Reading the interface of a minibinder for a RelE/ParE family toxin

The target is a type II toxin-antitoxin system RelE/ParE family toxin from Gammaproteobacteria: MEIKWLRKAIANIEAEFRYIAEEHPQAAERFINEVWRLTQLLKEQPAMGQEGRVPETRELILHNYPYIIPYRVRNNTIQVLRVFHSHRRTPTKW

The starting design is an 85-residue minibinder: DDDEFEFDEEEEKEFKKEFSKLVRLVKKNPKKKGLIRAEIERIKKKFQDSPELQWGVVLLKILLFFLDRGLFTLERAKRFEKMLQ

Backbone model:
């Protein structure tokens, strides 16, 4: 099973990296590694995320980095939809 | 759904080869920052419009960020290469 990243999810990752890295470059690198690590686990356990607030989606929660990663499984592919900070406003659709 | 995907396995393989060549370049020329920067920019421009390779392109942008701030290391480049496996 493959993982695909929506352009918006990639844009989220780059923006968040740059935001953290302005003051904490090492923490920004850890953010990148953790996002990658947890999303790769979805290849083995596609249902490991909690049920998402948007129908047909699930959400990975990064507790130590308060981020939410909504995703869905379609066409034998895991589609990562966004990466956003848990206290920011979430869209009503992805 | 307001986003697009395309899947191109051959383009992904080509990107991985280019990234591995970059890591070998860094290993052979660790102090030649201008050379390293030029190679990262070349790969980035080659693939920056590929919808499937945007994660890889972000990793290249991150390496440029580290290079600009004196934080670039062979070990960081190797870790990113491993992510792309």
């Amino acid at each position: 099973m493959e993982i695909k990243w929506l352009r918006k999810a990639i844009a989220n990752i780059e923006a968040e990296f740059r935001y953290i890295a302005e003051e904490h470059p090492q923490a920004a690198e850890r953010f990148i590694n953790e996002v990658w690590r947890l999303t790769q686990l979805l290849k083995e356990q596609p249902a490991m995320g909690q049920e998402g607030r948007v129908p047909e989606t699930r959400e990975l929660i990064l507790h130590n980095y308060p981020y939410i990663i909504p995703y869905r499984v379609r066409n034998n592919t895991i589609q990562v939809l966004r990466v956003f900070h848990s206290h920011r406003r979430t869209p009503t659709k992805w | 759904d307001d986003d697009e995907f395309e899947f191109d396995e051959e383009e992904e393989k080509e990107f991985k080869k280019e990234f591995s060549k970059l890591v070998r370049l860094v290993k052979k020329n660790p102090k030649k920052k201008g050379l390293i920067r030029a190679e990262i920019e070349r790969i980035k421009k080659k693939f920056q419009d590929s919808p499937e390779l945007q994660w890889g392109v972000v990793l290249l942008k991150i390496l440029l960020f580290f290079l600009d701030r004196g934080l670039f290391t062979l070990e960081r480049a190797k870790r990113f290469e491993k992510m792309l496996q």

The site spans a helical face of the toxin, where hydrophobic I10, I13, F17, I32 and W36 lie alongside acidic E14, E22 and E29, and a strand carrying E2 to W5. The binder's third and fourth helices cover the helical face, while its loops reach the strand. All structures and binding effects here are computed, so however believable they seem, none is a measurement.

Each mutant makes one swap in the running best, initially the starting design. What does Q to L at position 54, in the third helix, do?

Prediction: The swap is computed to be strongly favorable. Glutamine touches target I10, while leucine rests against both I10 and R7. A nonpolar side chain probably suits isoleucine and the hydrocarbon stem of arginine better. Although binder W55 loses contact with target I13 and I32, this mutant becomes the running best.

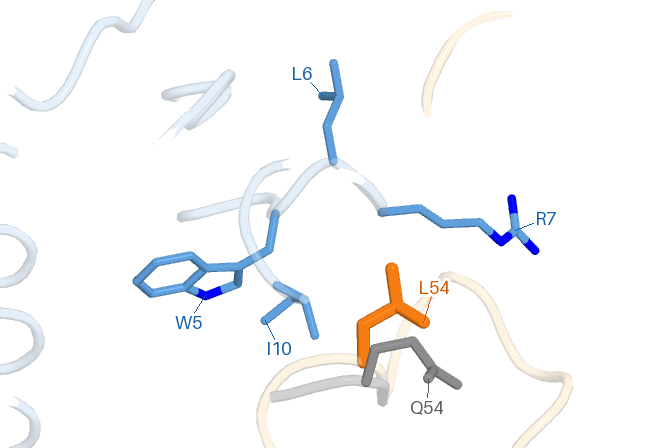
Q to L at position 54 near target R7 and I10, with the old side chain gray, the new one orange and target residues blue. In every panel, a dashed line is a polar contact in that particular model; the discussion ignores those that don't recur across predictions.

What about R to K at position 79, in the fourth helix?

Prediction: Affinity is expected to stay level. Either positive side chain forms a salt bridge with target E29. R79 stays.

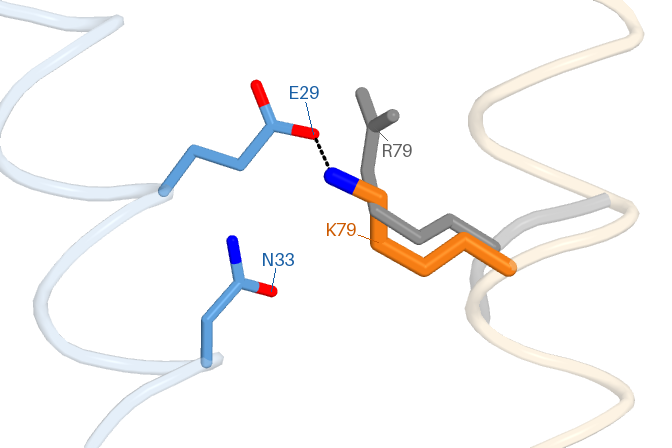
R to K at position 79, with target E29 and N33.

How does L to Y at position 54 fare?

Prediction: It is predicted to destabilize the complex severely. Tyrosine still meets target R7 and I10, but the salt bridge from binder E52 to target K4 disappears, while binder F5 and W55 pick up target W5 and I13, respectively. The large ring may fit less well than leucine, which is retained.

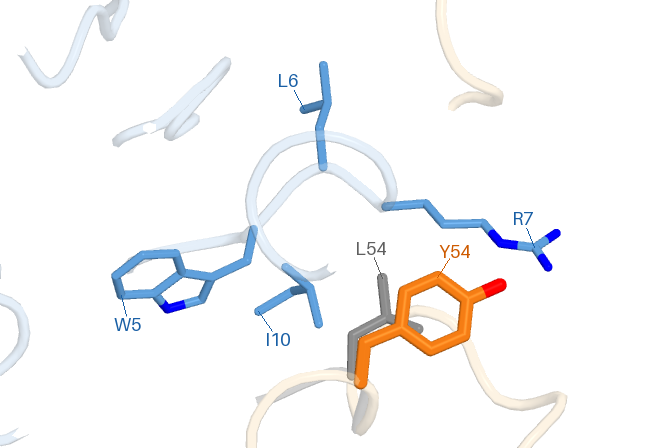
L to Y at position 54, beside target R7 and I10.

What follows from F to Y at position 5, in the opening loop?

Prediction: The effect is computed to be neutral. Phenylalanine touches target K4, L6 and Q79, whereas tyrosine keeps only K4, and binder E52 loses its salt bridge. These contacts may contribute little. F5 remains.

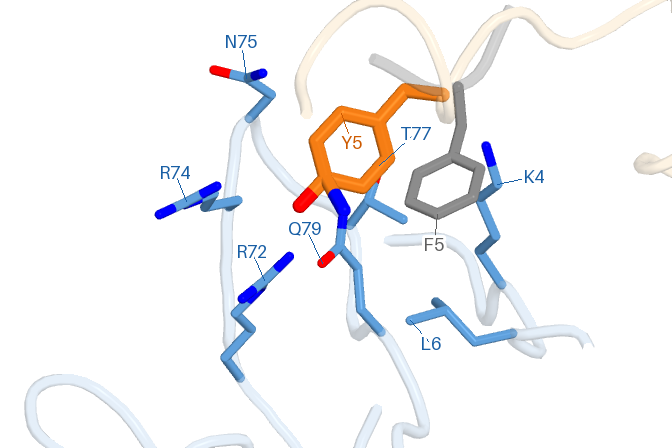
F to Y at position 5, with target K4, L6 and Q79.

Does R to Y at position 76, in the fourth helix, matter?

Prediction: This swap is expected to reduce affinity. Tyrosine lies against target E29 as arginine does, but cannot form the salt bridge. The missing charge likely outweighs new contacts from binder F5 and W55 to target W5 and I13. R76 is kept.

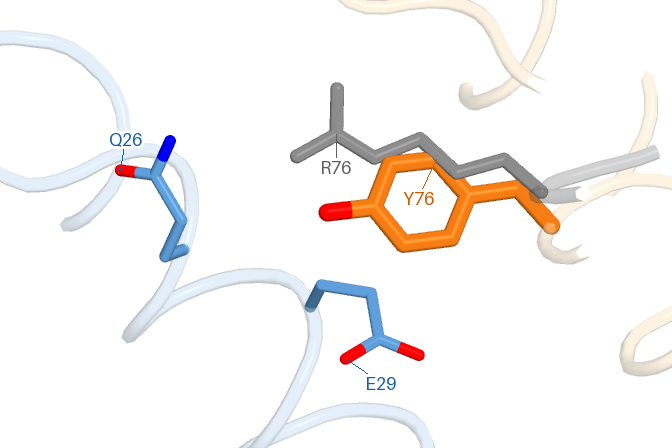
R to Y at position 76, near target Q26 and E29.

What happens with F to N at position 66, in the third helix?

Prediction: The change is computed to be highly unfavorable. Phenylalanine sits against target F17, while the small, polar asparagine finds no lasting partner. Elsewhere, binder F7 leaves target E2, and binder K61 replaces V58 in packing against target E14. Uncovering part of the hydrophobic face is the likeliest cost, and F66 stays.

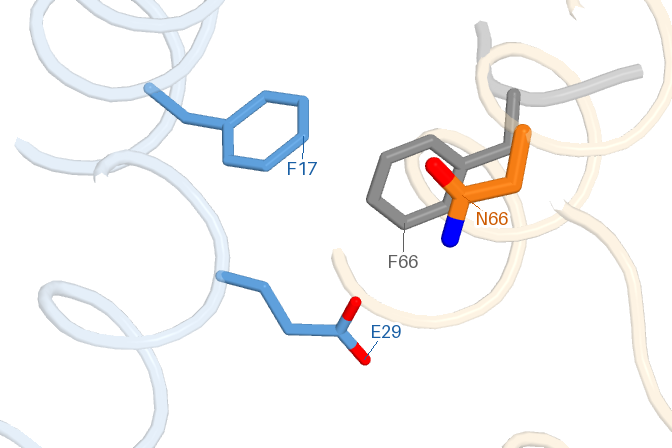
F to N at position 66, with target F17 and E29.

And next door, F to Y at position 65?

Prediction: The complex is predicted to be about as stable. The ring still covers target F17 and A21, and tyrosine adds a hydrogen bond to the A21 backbone, while binder F5 loses target K4, L6 and Q79. Either aromatic seems adequate. F65 remains.

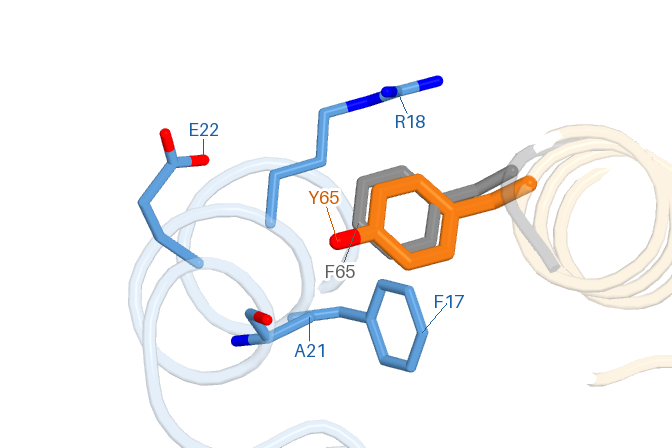
F to Y at position 65, beside target F17 and A21.

What does E to Q at position 4, in the opening loop, do?

Prediction: No real change in affinity is expected. Neither side chain engages the target consistently, and E4 is kept.

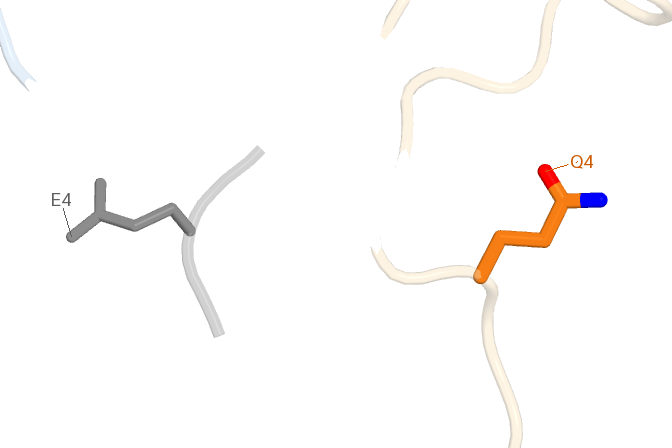
E to Q at position 4, with the old binder overlaid on the new pose.

How about E to R at position 12, in the first helix?

Prediction: It is predicted to stabilize the complex. Glutamate has no regular partner, but arginine forms a salt bridge with target E2, a plausible source of the gain. Binder Q85 also gains a hydrogen bond to the target I3 backbone, and binder W55 regains target I32. Although binder E9 now sits near the like-charged E2, this mutant becomes the running best, carrying L54 and R12.

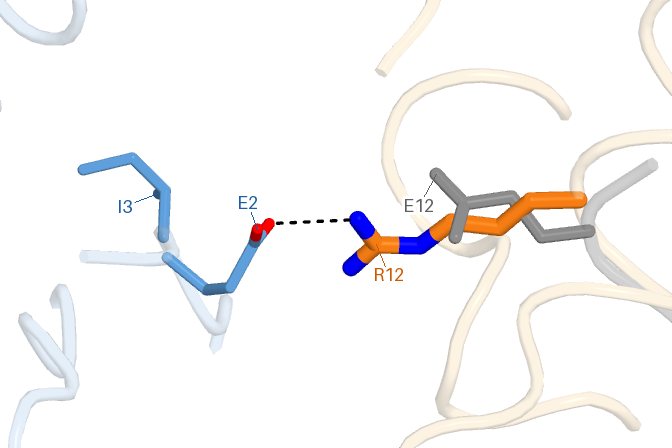
E to R at position 12, with target E2 and I3.

Does D to E at position 2, in the opening loop, make a difference?

Prediction: The swap is computed to be neutral. It preserves the charge, and neither residue holds on to the target. D2 stays.

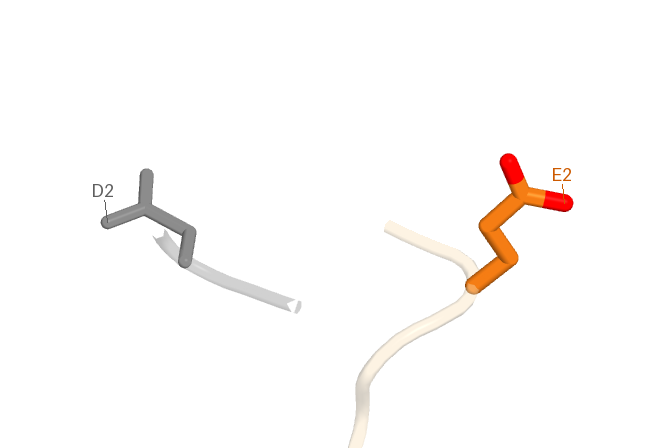
D to E at position 2, with the old binder overlaid on the new pose.

What comes of L to V at position 74, in the fourth helix?

Prediction: Expected affinity is about the same. Neither residue has a steady target partner, though binder F7 and E9 both lose their proximity to target E2. L74 remains.

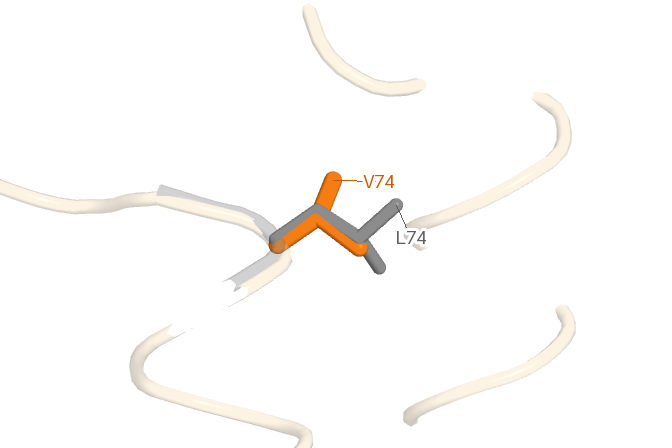
L to V at position 74 of the binder.

What about E to D at position 4?

Prediction: Predicted stability hardly moves. Glutamate makes no lasting contact, and the shorter aspartate only grazes target K4. Binder E9 moves away from target E2 without evident benefit. E4 is retained.

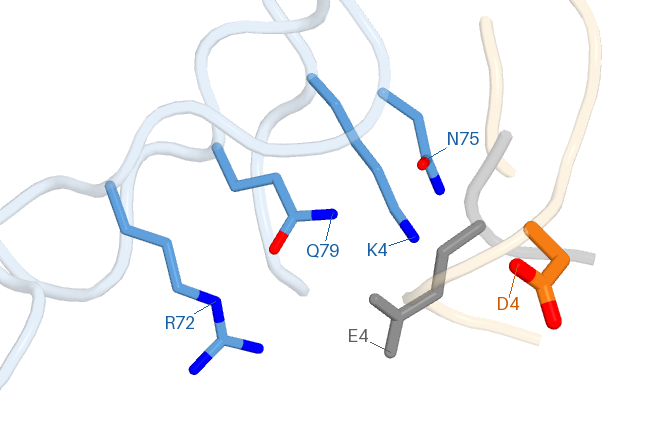
E to D at position 4, near target K4, R72, N75 and Q79.

How does R to H at position 69, in the third helix, turn out?

Prediction: It is computed to make little difference. Arginine by now only brushes target A21 and E22, so there seems little to lose when histidine lets go of them. R69 stays.

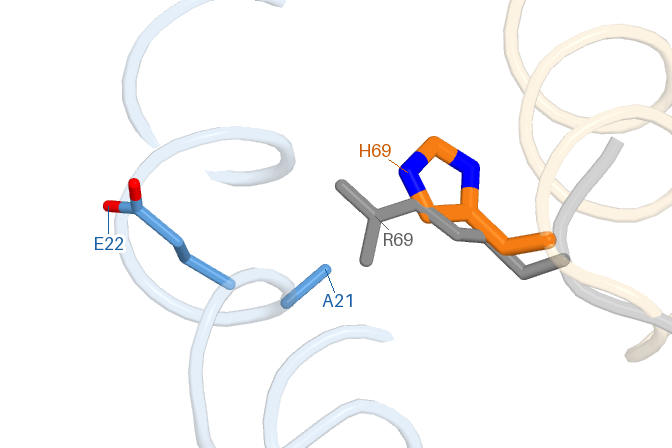
R to H at position 69, with target A21 and E22.

What does F to Y at position 80, in the fourth helix, bring?

Prediction: Affinity is expected to hold steady. Phenylalanine skims target E29 and I32, while tyrosine hydrogen-bonds to E29. Binder F66 also gains E29, as binder V58 and E9 part from target E14 and E2. The new bond may merely replace bonds to water. F80 is kept.

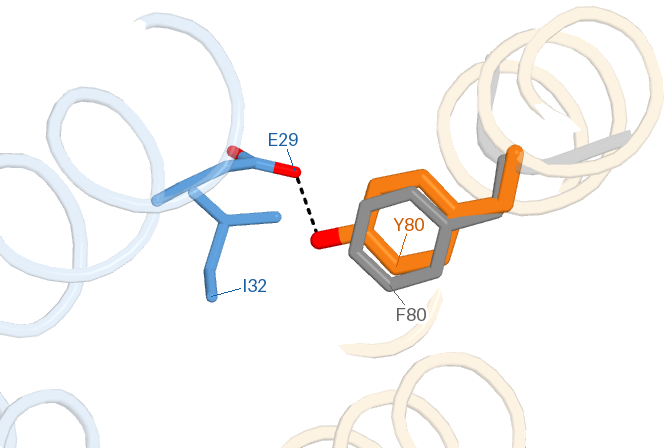
F to Y at position 80, beside target E29 and I32.

And I to Y at position 62, in the third helix?

Prediction: This mutant is expected to reduce affinity sharply. Tyrosine keeps isoleucine's contacts with target F17 and I32 and adds a hydrogen bond to the target I13 backbone, while binder F66 reaches target P25. However, binder W55 loses target I32 and V35, and binder Q85 loses its bond to target I3. The bulky ring probably crowds the core of the interface. I62 remains.

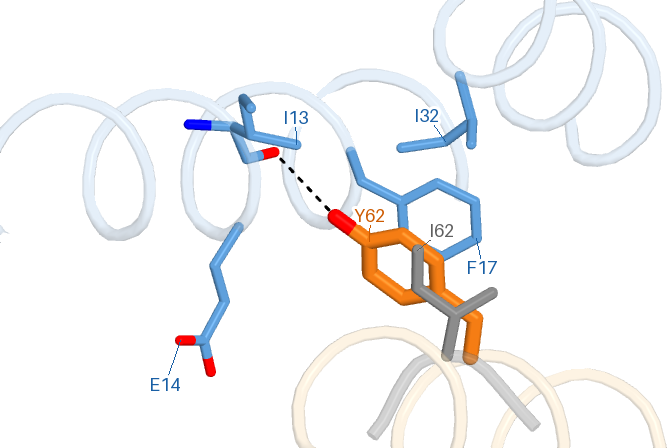
I to Y at position 62, among target I13, F17 and I32.

What is the effect of F to N at position 7, in the opening loop?

Prediction: It is computed to be roughly neutral. Asparagine gives up the ring's contact with target E2, and binder E9 also leaves that residue. A phenyl ring against a glutamate is probably worth little. F7 stays.

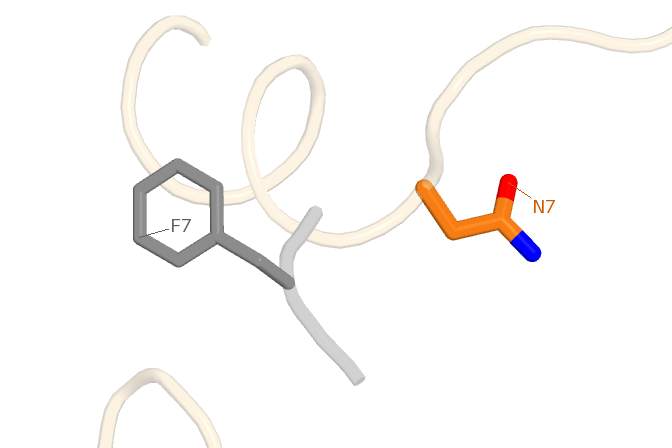
F to N at position 7 of the binder.

What happens with R to H at position 79?

Prediction: Stability is predicted to be much the same. Histidine trades the salt bridge with target E29 for packing and a hydrogen bond with target N33, apparently an even exchange. R79 is kept.

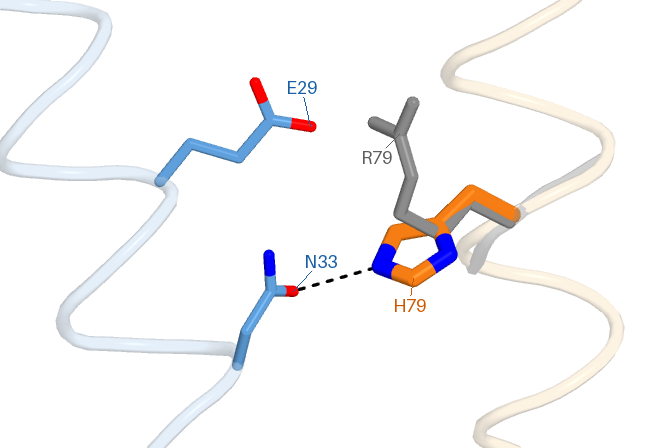
R to H at position 79, with target E29 and N33.

The overall best combines Q to L at position 54 with E to R at position 12, and is predicted to form a far more stable complex than the starting design: DDDEFEFDEEERKEFKKEFSKLVRLVKKNPKKKGLIRAEIERIKKKFQDSPELLWGVVLLKILLFFLDRGLFTLERAKRFEKMLQ

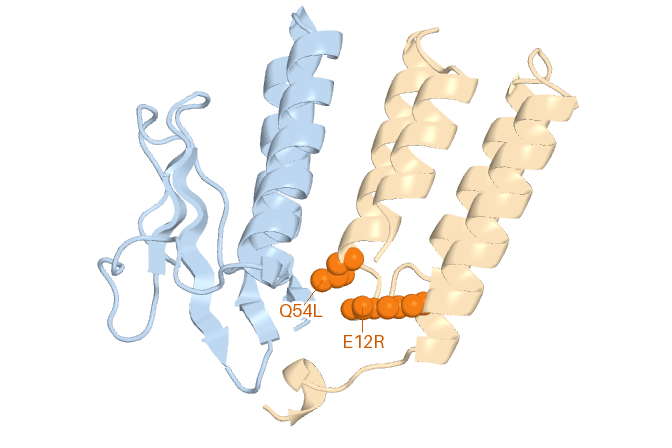
The final complex, with the target pale blue, the binder pale orange and the changed side chains as orange spheres.

The predictions favor a closely fitted hydrophobic third helix: leucine at binder position 54 against target R7 and I10, isoleucine at 62 against target F17 and I32, and phenylalanine at 66 against target F17. Binder W55 spreads across this face too, though no mutant tests it. Around that core, they favor positive charge, with binder R12 pairing with target E2 and binder R76 with target E29.

Binder positions 65, 69, 74, 79 and 80 and the opening loop tolerate the swaps tried. What the predictions discourage is a bulky tyrosine at 54 or 62, a small polar residue at 66, and giving up the charge at 76. An added hydrogen bond is no guarantee of better predicted binding, particularly when it disturbs the packing around it.